Mutations in a minibinder against a histidine phosphatase family protein

The target is a histidine phosphatase family protein from a Flavobacteriaceae bacterium.

Target sequence: MLKKFILLSFFLLFYSNVSVSQEVVKDTITTFFLIRHAEKDRTDSSNKNPQLNEKGLERAENWNQFFSSFNIDAVYSTNYNRTLQTVAPTAKAHNLEVTFYNPFTIDVEKLKSDNKGKTVLVVGHSNTIPYLVNKLIGKEIYADIDDHINSNLYIVTISSKETSHILIKTK

Starting binder sequence: MKQEIEMAKRMARKVREYLSELDPDKTEAREVLNRMLDALDRADIEEALRFAEEEQDIADREGIKSWLDIMLN

Folding the sequences together gives this model.
């Protein structure tokens, strides 16, 4: 009986001290940059895994220039030539290996928890990137990207208090 | 299970939209997708899969893009 009472008192003191210690810890912010792949080669409709065309390669380098202003901690891509090529310059510049994901089965809560406090680049497709953004923000705000649009940048920031989102149409 | 059903419904609606834009006068595959969506609304996965296979057979006969190609654009 006395040992149980001492143990309870010990836990209560620990609990109180943890609360005081937390006042110096800053909130962590998780940032997602989400993009569709750049312009794909459309000259062979039977090719199910096309590479980027010349305009797409230029856009991939423009993305690299843009992301040079950030500390990118991780790069996620679907396993397709066009998506991998879009982020390859950025991944190389930040010394990152690309993490593959399946856009139909990705666990959004795990994506967030694995990347807490990080800045993350995600590349995917016209029909999957807006869907992933909507899942990250918990709202159905963004429609699928029109087939000829490759310049959308979605920015999602997550803190303990709120989630924010913006769509920037670049160049 | 609920997430898989919602994703399957999203894919079926996107394929139905694509088919309507490709040829509005061809209704066979779109009617099969309507039945698939009805099955998914009832969580009848076996029936939904049978209709998905039927739609793939129609798409193969008509030379229409796969669901993956439509969704991974």
């Amino acid at each position: 009986m006395l040992k149980k009472f001492i143990l309870l008192s010990f836990f209560l003191l620990f609990y109180s001290n943890v609360s005081v210690s937390q006042e110096v810890v800053k909130d962590t912010i998780t940032t997602f940059f989400l993009i569709r792949h750049a312009e794909k080669d459309r000259t062979d409709s039977s090719n199910k895994n096309p590479q980027l065309n010349e305009k797409g390669l230029e856009r991939a380098e423009n993305w690299n220039q843009f992301f040079s202003s950030f500390n990118i901690d991780a790069v996620y891509s679907t396993n397709y030539n066009r998506t991998l090529q879009t982020v390859a310059p950025t991944a190389k510049a930040h010394n990152l290996e690309v993490t593959f994901y399946n856009p139909f089965t990705i666990d959004v809560e795990k994506l967030k928890s694995d990347n807490k406090g990080k800045t993350v680049l995600v590349v995917g497709h016209s029909n999957t990137i807006p869907y992933l953004v909507n899942k990250l923000i918990g709202k159905e705000i963004y429609a699928d990207i029109d087939d000829h649009i490759n310049s959308n940048l979605y920015i999602v920031t997550i803190s303990s208090k709120e989630t924010s989102h913006i769509l920037i149409k670049t160049k | 299970m609920k997430q898989e059903i919602e994703m399957a419904k999203r894919m079926a609606r996107k394929v139905r939209e694509y088919l309507s834009e490709l040829d509005p006068d061809k209704t066979e595959a779109r009617e099969v997708l309507n039945r698939m969506l009805d099955a998914l609304d009832r969580a009848d996965i076996e029936e939904a899969l049978r209709f998905a296979e039927e739609e793939q057979d129609i798409a193969d006969r008509e030379g229409i893009k796969s669901w993956l190609d439509i969704m991974l654009n």

All structures and binding effects described here come from computational prediction, and none has been measured.

The first mutant combines D69W and L72S, and is predicted to bind far more weakly than the starting design. Originally, binder Asp69 forms a salt bridge with target Lys48, while binder Leu72 nestles against target Tyr80, Phe104 and His125. The mutant cannot be placed reliably on the target. Tryptophan removes the charge and serine most of the nonpolar surface, so either could be responsible.

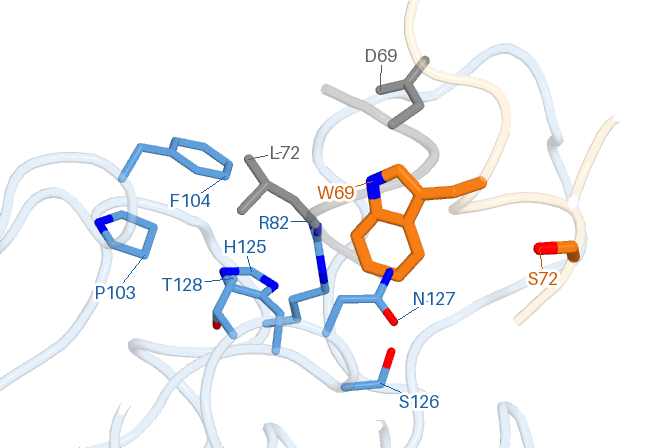
D69W and L72S on the earlier pose near target Arg82, Phe104 and His125, with old side chains gray, new ones orange and target residues blue. The close-ups each come from a single predicted structure, whose polar contacts are dashed; the description keeps to bonds found in a majority of the models.

R10N, also made in the starting design, is expected to hurt. Binder Arg10 lies against target Tyr131, pairs with Asp144 and hydrogen-bonds to the Asn127 backbone. With asparagine, the binding geometry becomes uncertain, plausibly because so short a side chain cannot span this patch.

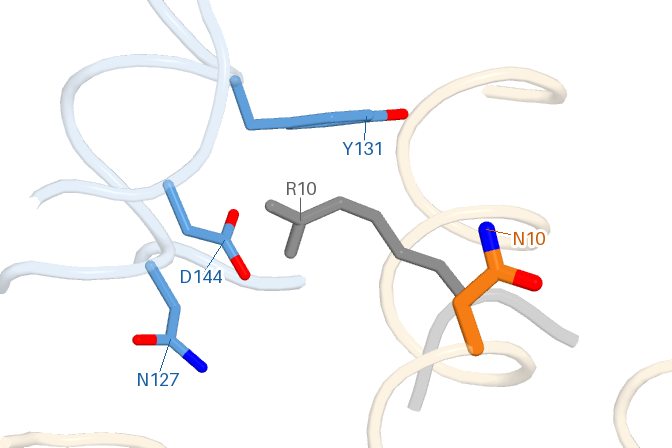
R10N beside target Asn127, Tyr131 and Asp144.

N73Y is predicted to diminish binding. The binder's terminal Asn73 hydrogen-bonds to target Lys40 and Asp147, and through its backbone to Arg36 and Ser126. No dependable arrangement emerges for the mutant, suggesting that a bulky ring fits poorly into this polar network.

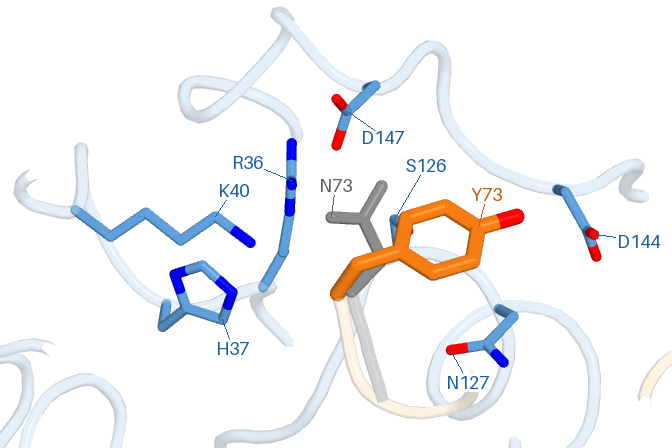
N73Y among target Arg36, Lys40, Ser126 and Asp147.

The mutation I70T is predicted to be deleterious. Binder Ile70 engages target Asn127 only through a backbone hydrogen bond, which threonine could also make, yet the mutant's placement is unclear. The contacts do not explain this, though a polar side chain might unsettle the binder's fourth helix.

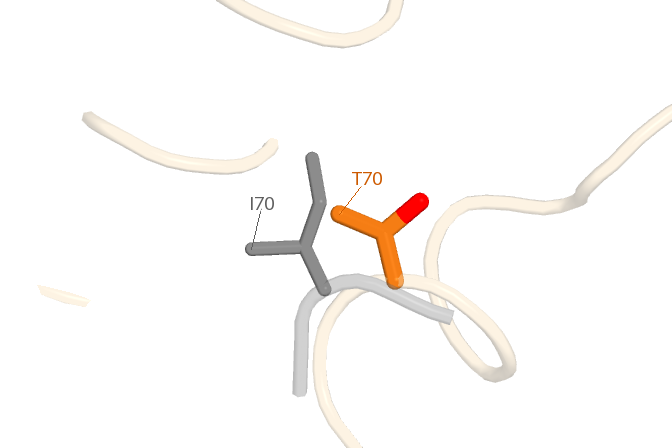
I70T, with no target residue close enough to be drawn.

On its own, D69Y is predicted to be severely damaging. Tyrosine cannot replace the salt bridge from binder Asp69 to target Lys48, and the complex is left poorly defined. Both mutants with an aromatic residue here fare badly, which suggests that a small acidic group suits the lysine better.

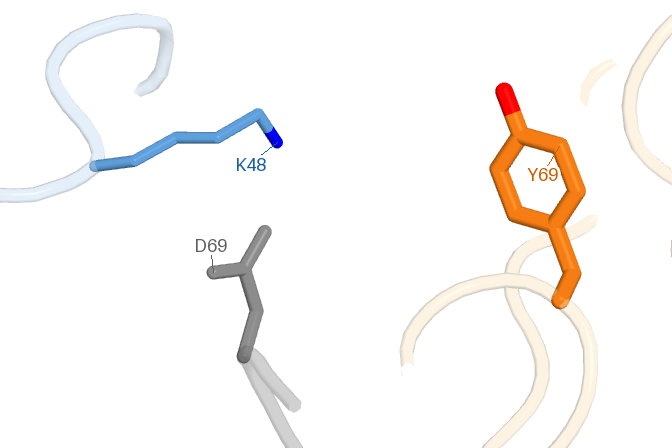
D69Y laid onto the earlier pose beside target Lys48.

With I70V, the binder is predicted to bind far more tightly. Valine keeps the backbone hydrogen bond to target Asn127, but the binder shifts. Its Gln3 now rests against target Asp107 and Val108 and hydrogen-bonds to the Val108 backbone, while its Met71 loses a backbone bond to Asn127. A smaller side chain that remains nonpolar, unlike the similarly shaped threonine, may permit this reseating. The mutant becomes the best design so far, and Val70 is carried forward.

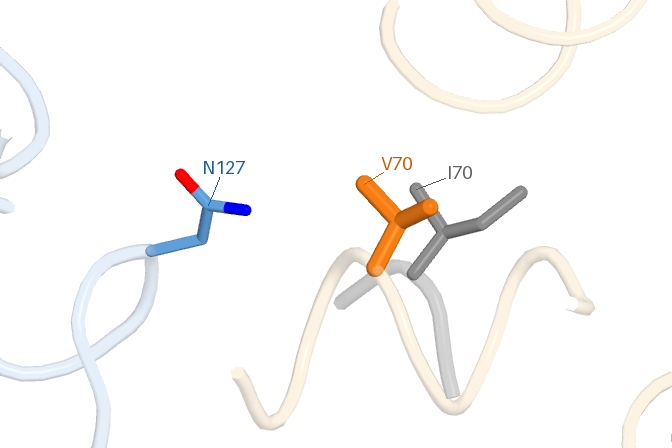
I70V next to target Asn127.

Together, L68D and L72M are expected to hurt greatly. Binder Leu68 lies against target Phe104, whereas aspartate only grazes that ring and Tyr80. Met72 retains the contacts of Leu72 and adds target Pro103, but the binder moves and its Gln3 contacts disappear. Putting a charge beside Phe104 is a plausible cost, although neither mutation is tested alone.

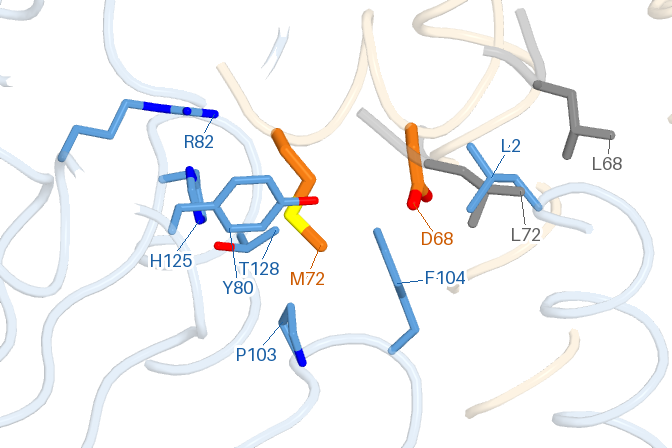
L68D and L72M near target Tyr80, Pro103, Phe104 and His125, with the old binder laid onto the new pose.

The pair E6K and L49K is predicted to diminish binding sharply. In the best design so far, binder Glu6 forms a salt bridge with target Lys135, and Leu49, in the binder's third helix, touches target Phe104. The mutant has no convincing placement. One new lysine would face a like charge and the other would replace a hydrophobic contact, and both may contribute.

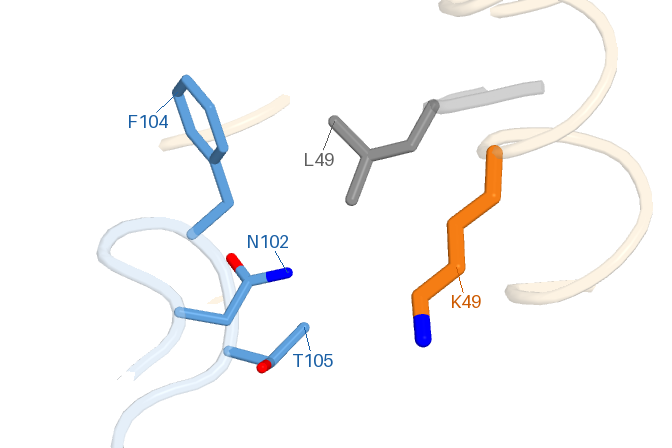
L49K laid onto the earlier pose near target Asn102, Phe104 and Thr105.

Combining M11F with N73Y is predicted to be highly deleterious. Met11, in the binder's first helix, also contacts target Phe104, and a rigid ring may fit there less easily than a flexible chain. However, the mutant's binding mode is unresolved, and N73Y is already unfavorable alone in the starting design, so the share due to M11F is unknown.

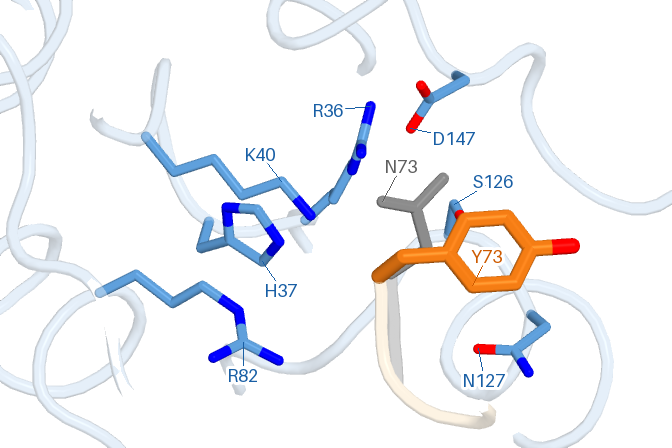
N73Y surrounded by target Arg36, Lys40, Arg82, Ser126 and Asp147.

Q3E is predicted to be beneficial. In this model, the packing and hydrogen bonds of binder Gln3 with target Asp107 and Val108 give way to a carboxylate near the acidic Asp107 and Glu109. Like charges ordinarily repel, so these contacts do not account for the gain. Glu3 joins Val70 in the best design so far.

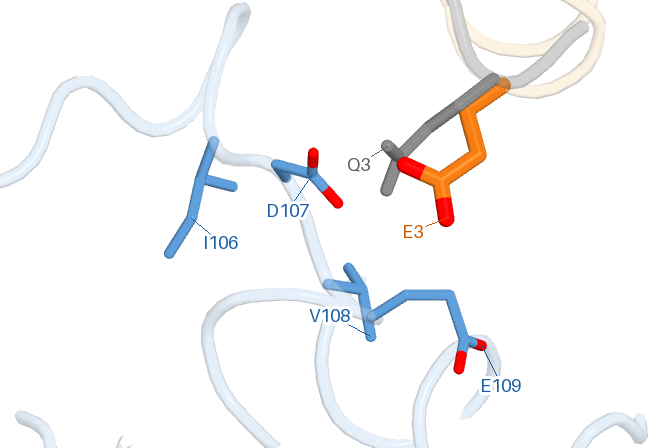
Q3E alongside target Ile106, Asp107, Val108 and Glu109.

A mutant carrying M7E and L49Q is predicted to bind much more weakly. Binder Met7 and Leu49 both lean on target Phe104, and neither replacement does. Glu7 stays against target Tyr131 and gains a hydrogen bond to it, and Gln49 bonds to target Asn102, while binder Arg10 loses its salt bridge to target Asp144. The new polar contacts apparently cannot make up for this loss and the uncovering of Phe104.

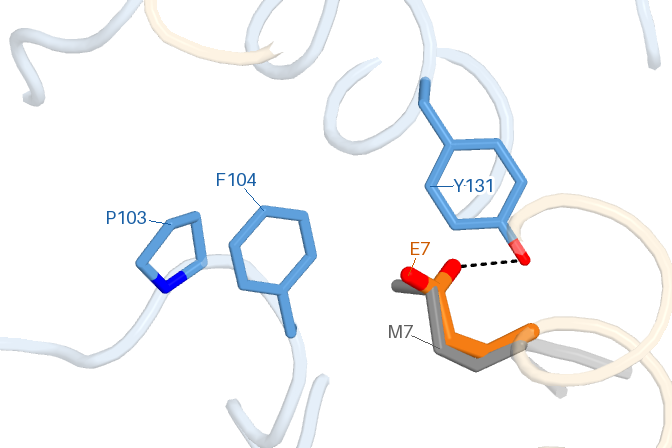
M7E near target Pro103, Phe104 and Tyr131.

W67F is predicted to be very damaging. Trp67, in the binder's fourth helix, sits against target Phe104, and with phenylalanine no trustworthy complex is obtained. Aromatic character alone seems insufficient, and the larger indole may be needed to fill the space or support the binder's fold.

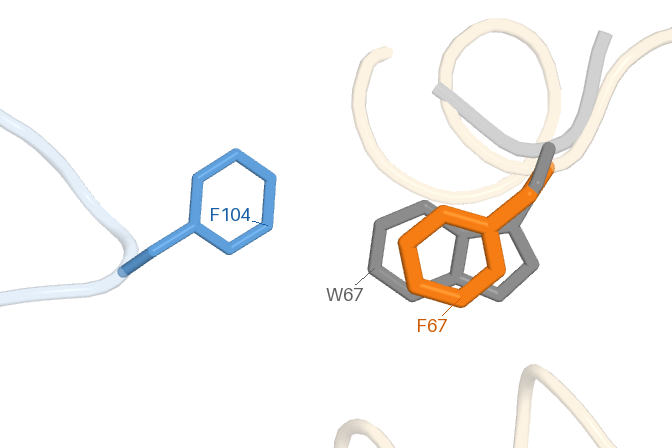
W67F beside target Phe104.

Introducing R10W with E17R is predicted to boost binding. Binder position 10 gives up its salt bridge to target Asp144 and its hydrogen bond to the Asn127 backbone, and the tryptophan instead spreads across Phe104, Asn127, Thr128 and Tyr131. Binder residue 17 makes no lasting target contact as either glutamate or arginine. Broader packing is thus a likely explanation, but an effect of Arg17 cannot be excluded. Both mutations pass into the best design so far.

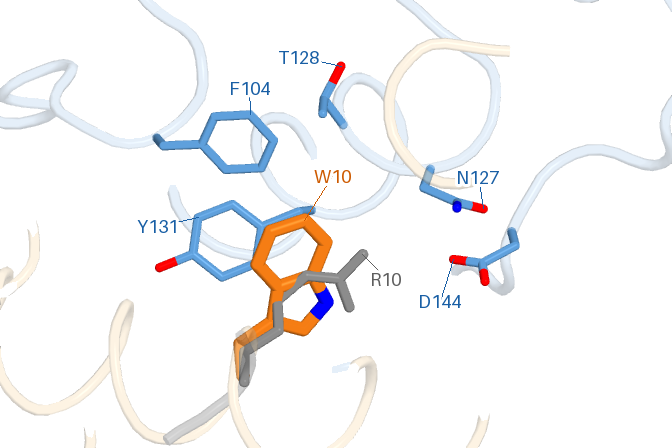
R10W with target Phe104, Asn127, Thr128, Tyr131 and Asp144.

M7Y paired with M71H is expected to hurt badly. Both binder methionines contact target Phe104, with Met7 also touching Tyr131 and Met71 touching Asn127. How the mutant would sit is uncertain. Stiffer, more polar rings may be unable to follow these surfaces, though the two effects cannot be separated.

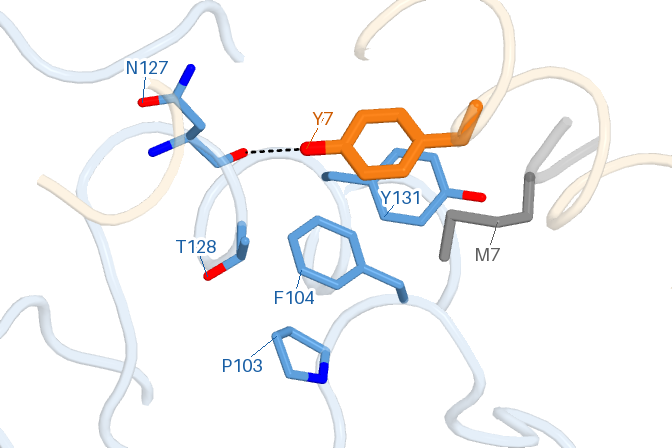
M7Y near target Phe104, Asn127, Thr128 and Tyr131.

L72H is predicted to be neutral. Like leucine, histidine fits against target Tyr80, Phe104 and His125, and its backbone bonds to Arg82 and His125. It adds a hydrogen bond to Tyr80, while binder Trp10 loses touch with target Asn127. This partly polar site seems to accept either side chain, and Leu72 is retained.

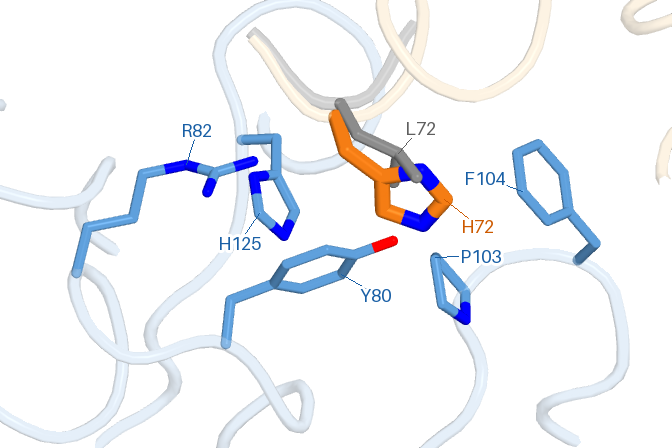
L72H among target Tyr80, Arg82, Phe104 and His125.

E3N is predicted to be tolerated, with essentially no change in binding. In the best design so far, binder Glu3 remains near target Asp107 and Glu109, but now also touches Val108 and hydrogen-bonds to the backbone of Val108 and Glu109. Asparagine bonds to the target Ile106 backbone instead. Relief of repulsion may offset the lost contacts, and Glu3 stays.

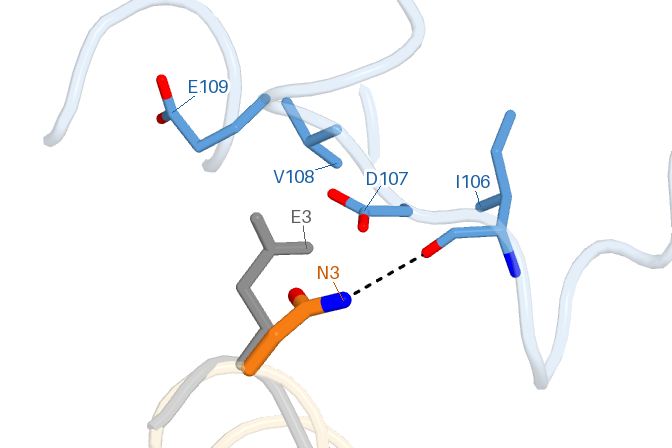
E3N alongside target Ile106, Asp107, Val108 and Glu109.

The best design overall carries Q3E, R10W, E17R and I70V, and is predicted to bind far more tightly than the starting design.

Final binder sequence: MKEEIEMAKWMARKVRRYLSELDPDKTEAREVLNRMLDALDRADIEEALRFAEEEQDIADREGIKSWLDVMLN

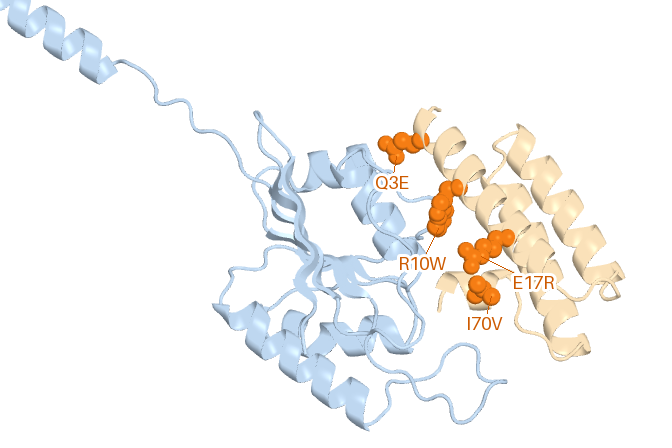
The whole final complex, with the target pale blue, the binder pale orange and the side chains that differ from the start as orange spheres.

The predictions favor a binder that surrounds target Phe104 with large, mostly nonpolar side chains: Met7, Trp10, Met11, Leu49, Trp67, Leu68, Met71 and Leu72. Position 67 prefers tryptophan to phenylalanine, position 10 appears to need enough size to reach target Tyr131, and position 72 also accepts histidine. At binder position 70, valine is favored over both the larger isoleucine and the polar threonine.

Around this patch, the favored design keeps binder Asp69 opposite target Lys48, binder Glu6 opposite target Lys135, and a compact, polar Asn73 at the binder's end, while glutamate and asparagine serve about equally at position 3. The predictions argue against tyrosine at binder positions 69 and 73. With less certainty, because the mutations come in pairs, they also argue against charged or small polar residues around target Phe104, and against rings in place of the methionines that enclose it.